Student: The target is a DUF2171 domain-containing protein from Burkholderiaceae.

Target sequence: MSKAWDTAVIKADANHPDKGRAGVVQGVERNPDGTDKVLTIRLDELPDGSPAKVVNAAPEDVTIHNVN

Starting minibinder: SDAAITIAALLRHALRISRVMAKALKEVAKEYGGKGGLGELARRFAKEREAILKNAKTDAETIDKLASLFRKHRDEFEARMGNSEPLERFLLAQ

Tutor: Every structure here, and every gain, loss or lack of change, is computed rather than measured.

Student: The first step puts I63S/A67L/R74G into the binder's helix 3. What happens?

Tutor: Predicted binding is reduced. S63 loses the isoleucine's contact with target H65, while L67 keeps H65 and adds target T7. R74 had a salt bridge to target D6, a hydrogen bond to the A4 backbone and contact with K3; glycine only grazes target W5. No single substitution can be blamed, and the start remains the current lead.

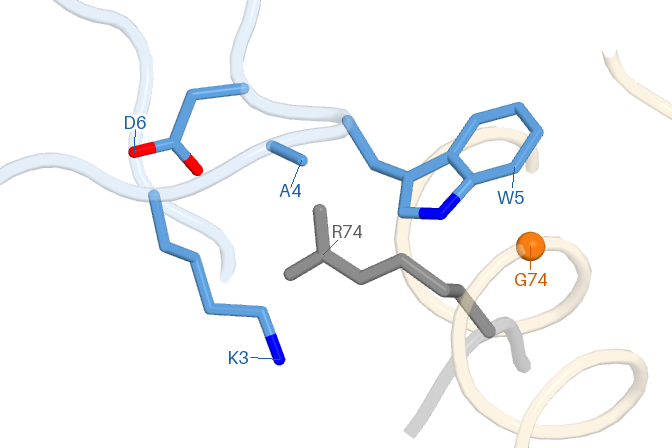
R74G beside target K3, A4, W5 and D6, with the old side chain gray, the new orange and target residues blue. These views use one predicted model apiece and draw its polar contacts as dashes; a bond that most other predictions lack is treated as absent in the text.

Student: What about L91N, in helix 4?

Tutor: It scores below the lead. Both residues touch target W5, but the neighboring binder L92 loses that contact. A polar amide is probably a poorer partner than leucine for the tryptophan ring.

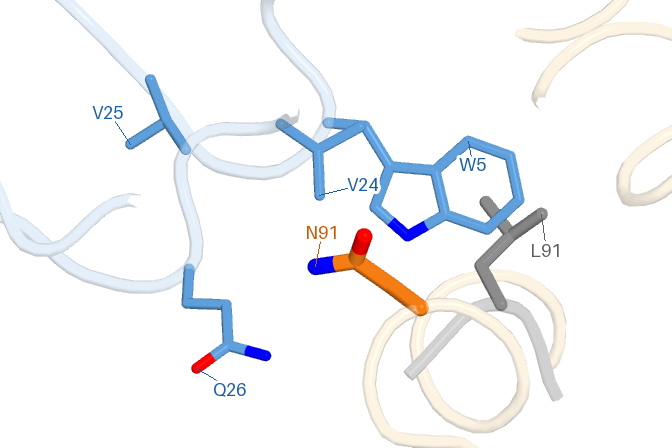
L91N near target W5 and V24, with the old binder laid onto the new pose.

Student: And I17V, in helix 1?

Tutor: Predicted binding is sharply reduced. Isoleucine only brushes target W5 and V24, whereas valine rests against W5. Elsewhere, binder D64 and S68 lose target H65 and V67, and binder R71 gains a hydrogen bond to the target's N66 backbone. These shifts don't readily explain so large a cost.

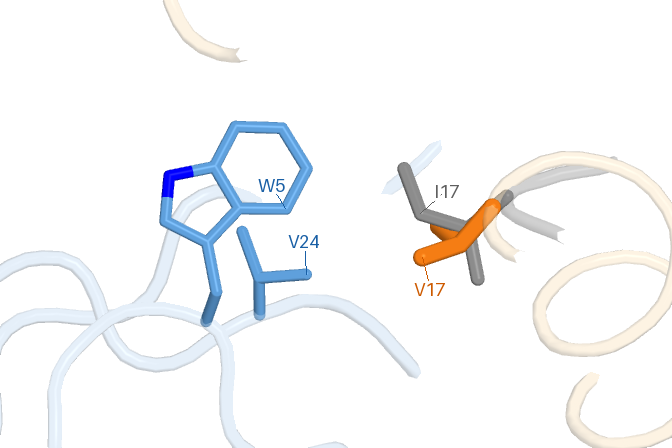
I17V with target W5 and V24.

Student: How does H13M fare, in the same helix?

Tutor: It scores far below the lead. Histidine nestles among target T7, G23, V24 and D44, hydrogen bonding to D44. Methionine cannot donate that bond, which may matter, but the variant's placement is too uncertain to read contacts from.

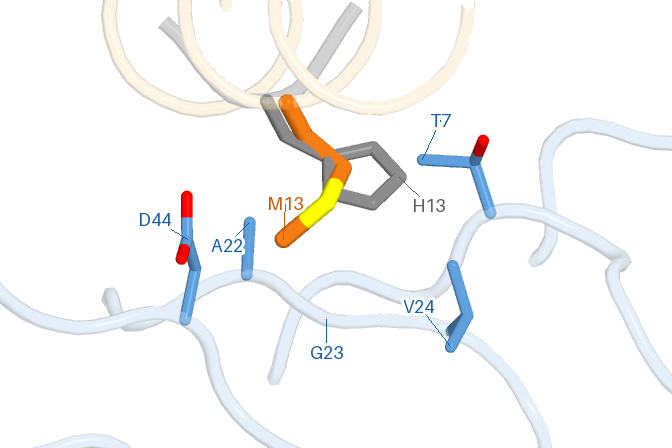
H13M among target T7, G23, V24 and D44.

Student: What does L92P do in helix 4?

Tutor: Predicted binding is reduced. Leucine lies against target W5; proline instead meets target R42 and makes a backbone hydrogen bond to Q26. Binder F70 and E88 also leave W5, while binder V20 and M21 reach it. Proline may distort the helix end and rearrange the tryptophan's surroundings.

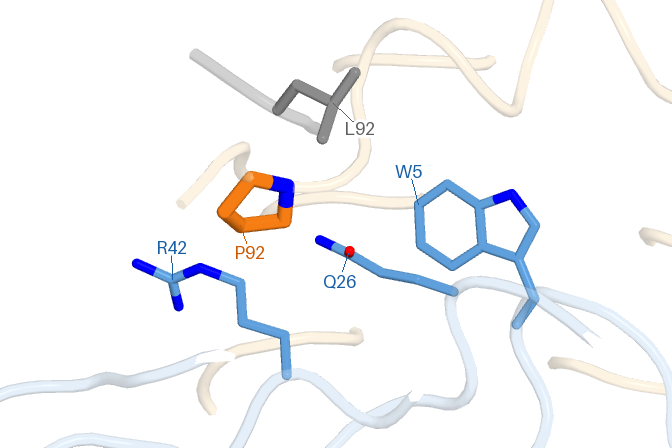
L92P with target W5, Q26 and R42.

Student: And E88L, one turn earlier?

Tutor: That scores below the lead. Either side chain touches target W5, so the contacts offer no clear reason. Perhaps this edge of the ring, with its NH group, prefers a polar partner.

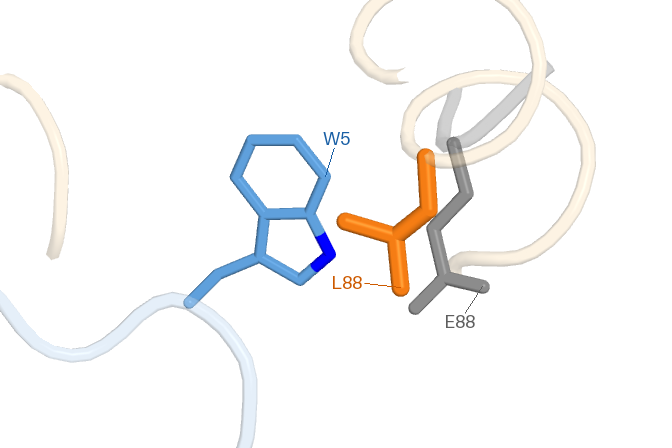
E88L beside target W5.

Student: What happens with H13S?

Tutor: Predicted binding is greatly reduced, and no reliable bound arrangement emerges. Serine can hydrogen bond but is much shorter than histidine. Together with the methionine result, this suggests that the site by target T7 and D44 needs both bulk and a well-placed polar group.

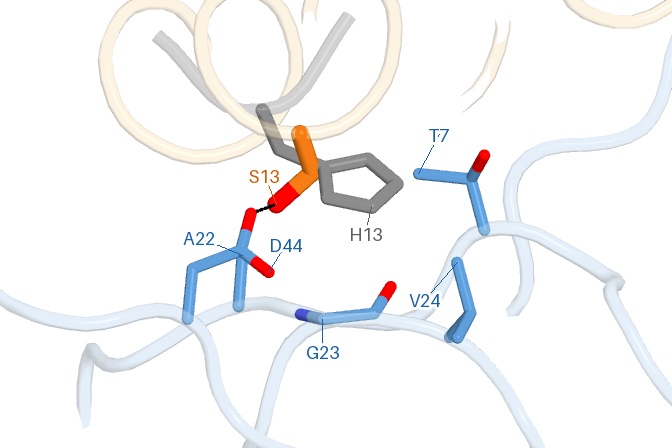
H13S among target T7, G23, V24 and D44.

Student: How about R74F, in helix 3?

Tutor: It scores far above the start and becomes the current lead. Arginine formed a salt bridge with target D6 and bonded to the A4 backbone, but also sat near the positive K3. Phenylalanine trades all that for contact with target W5, which binder F70, L91 and L92 already touch. Enclosing this ring in nonpolar side chains appears to be worth more than those polar links.

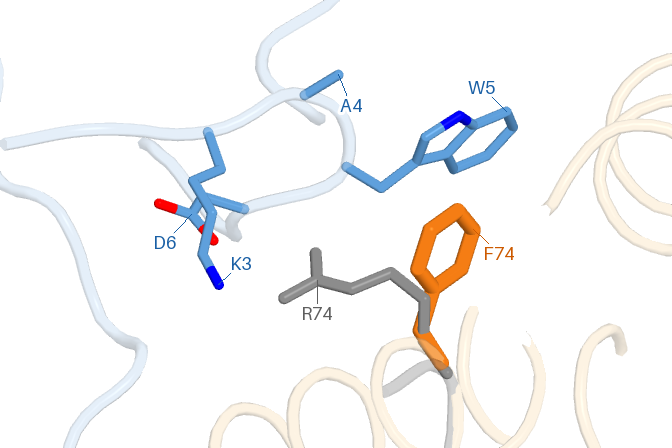
R74F with target K3, A4, W5 and D6.

Student: With F74 in place, what does A67I do?

Tutor: Predicted binding is improved, so I67 is carried forward too. In this background, alanine and isoleucine both reach from helix 3 to target T7 and H65, and the larger residue plausibly fills the space better. Binder H13 also exchanges a hydrogen bond to the target's G23 backbone for one to T7, and binder S68 regains target V67.

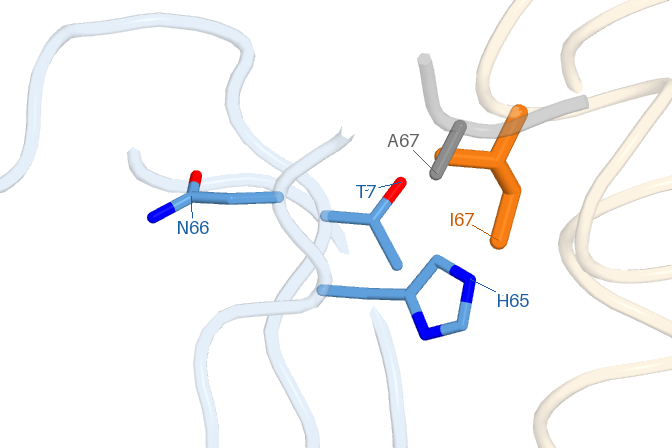
A67I beside target T7, H65 and N66.

Student: And if the next step is F74R?

Tutor: It scores below the lead, so F74 stays. Arginine recovers its links to target A4 and D6, but returns to the like-charged K3 and gives up W5. The preference for phenylalanine thus holds with either alanine or isoleucine at binder position 67.

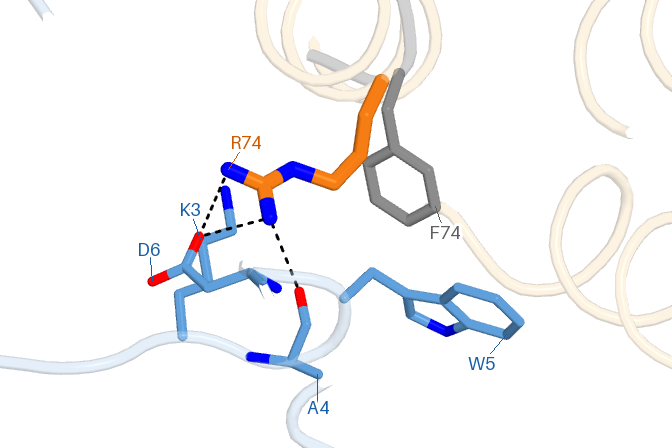
F74R with target K3, A4, W5 and D6.

Student: What about R16K, in helix 1?

Tutor: Predicted binding is essentially unchanged. In this lead, arginine has no persistent target partner, while lysine forms a salt bridge with target D44. Competition from water may leave such a pair with little net value. R16 is retained.

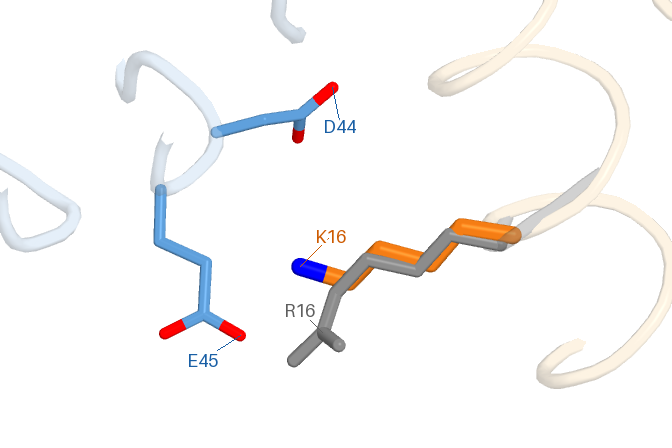
R16K near target D44 and E45.

Student: And K35T?

Tutor: It scores about level and is not kept. Neither residue at this binder loop position engages the target, which fits the neutral result.

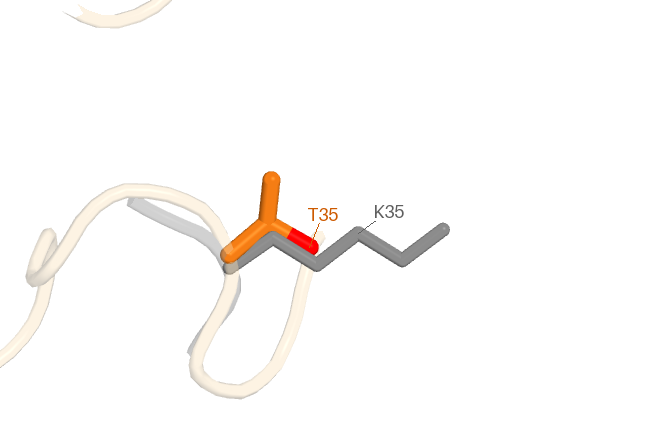
K35T, with no target residue close enough to draw.

Student: How does D64E/D75T/L92F come out?

Tutor: Predicted binding is reduced. In helix 3, E64 touches target V67 in place of the aspartate's hydrogen bond to H65, and T75 drops a salt bridge to target K3. In helix 4, F92 keeps target W5 and adds R42. The lost polar links might outweigh the added contact, but the three effects can't be separated.

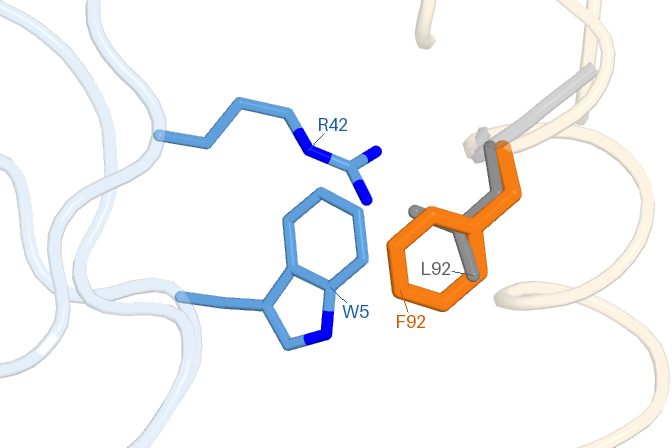
L92F with target W5 and R42.

Student: And T6E/R71Y/F90A?

Tutor: This scores above the lead, and all three are carried forward. In helix 1, threonine touched target V9; glutamate also reaches K11 and A12, hydrogen bonding to the A12 backbone. In helix 3, Y71 gives up arginine's salt bridge to target D6, its bond to A4 and its closeness to the positive K3. It lies against target D6 and V67 and hydrogen bonds to the T7 and H65 backbones. Binder position 90 has no lasting target contact either way. The new backbone bonds may help, but the credit belongs to the set.

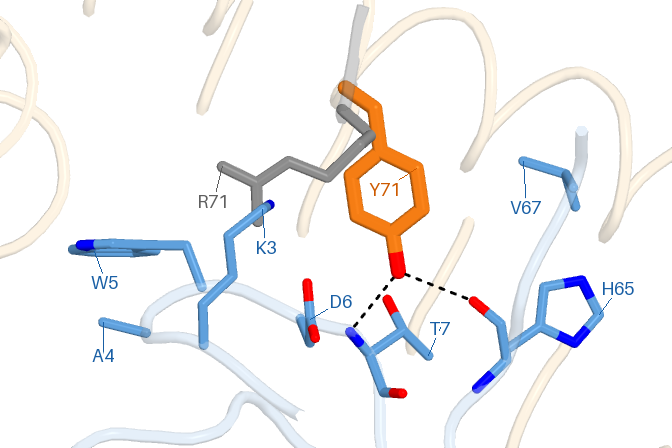
R71Y among target K3, D6, T7, H65 and V67.

Student: What follows from I7E/G36A/Y71R?

Tutor: Predicted binding is about the same, and the lead stands. Binder positions 7, in helix 1, and 36, in a loop, have no stable target partner before or after. R71 replaces the tyrosine's contacts with its earlier ones to target K3, A4 and D6, and binder D75 again pairs with K3. So tyrosine may not be essential to the previous gain, though the accompanying substitutions could mask a difference.

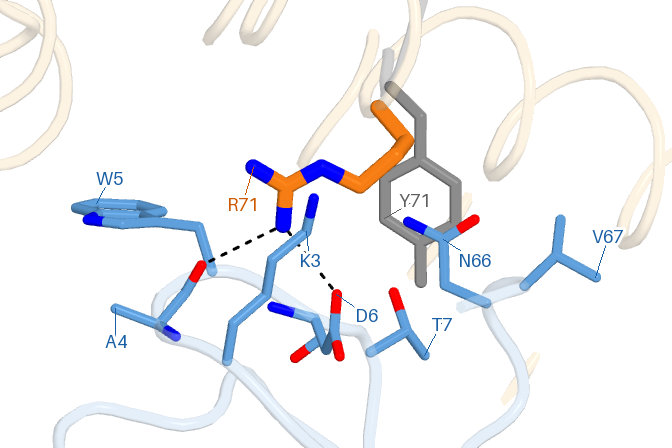
Y71R among target K3, A4, D6, T7 and V67.

Student: What does L91M do?

Tutor: It scores alongside the lead, which keeps leucine. Both side chains lean on target W5. Since asparagine fared worse here in the starting design, nonpolar character seems to matter more than exact shape.

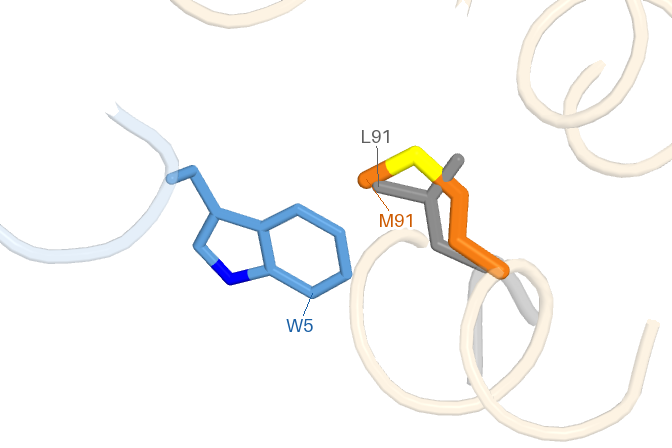
L91M beside target W5.

Student: And A9L/R12M/L91P?

Tutor: Predicted binding is strongly reduced, and the complex can't be modelled with confidence. In the lead, A9 in helix 1 just skims target G20 and A22, binder R12 meets target P47, and binder L91 meets target W5. Leucine might crowd a tight spot, methionine removes a charge, and proline could disrupt helix 4, but none is tested alone.

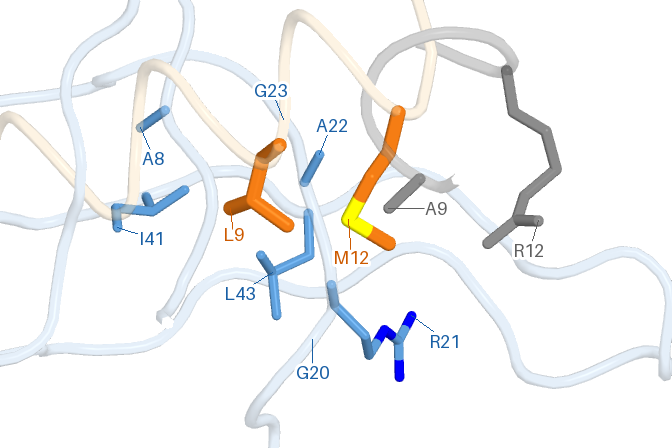
R12M and A9L near target G20, R21 and A22, with the variant laid onto the earlier design's pose.

Student: Which design is best overall?

Tutor: The one carrying T6E/A67I/R71Y/R74F/F90A. It scores far above the start, and its interface is confidently predicted.

Final sequence: SDAAIEIAALLRHALRISRVMAKALKEVAKEYGGKGGLGELARRFAKEREAILKNAKTDAETIDKLISLFYKHFDEFEARMGNSEPLERALLAQ

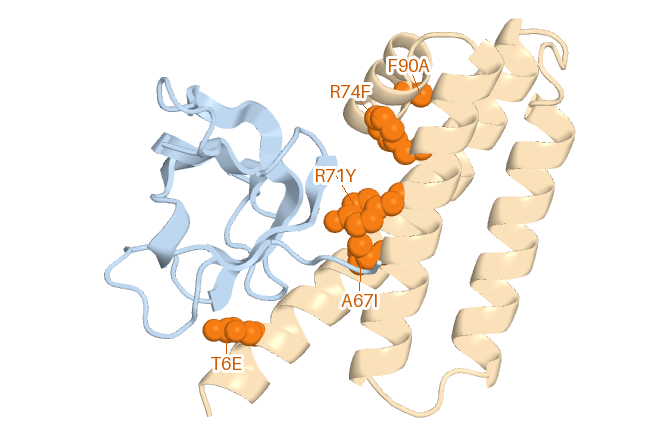
The whole final complex, with the target pale blue, the binder pale orange and side chains that differ from the start as orange spheres.

Student: So what does this target want from a binder?

Tutor: The predictions favor a largely nonpolar enclosure for target W5, made of binder F70, F74, L91 and L92, with E88 supplying a hydrogen bond. Phenylalanine at 74 is the clearest single gain, and methionine is tolerated at 91. In helix 1, they favor histidine at 13, bonding to target T7 and D44, and isoleucine over valine at 17. In helix 3, isoleucine at 67 suits target T7 and H65. Binder E6 and Y71 bond to the target backbone, though they are supported only as a set with A90.

They argue against replacing binder H13 with methionine or serine, and against arginine at 74, leucine at 88, asparagine at 91 or proline near the end of helix 4. An extra salt bridge is not enough by itself to improve predicted binding.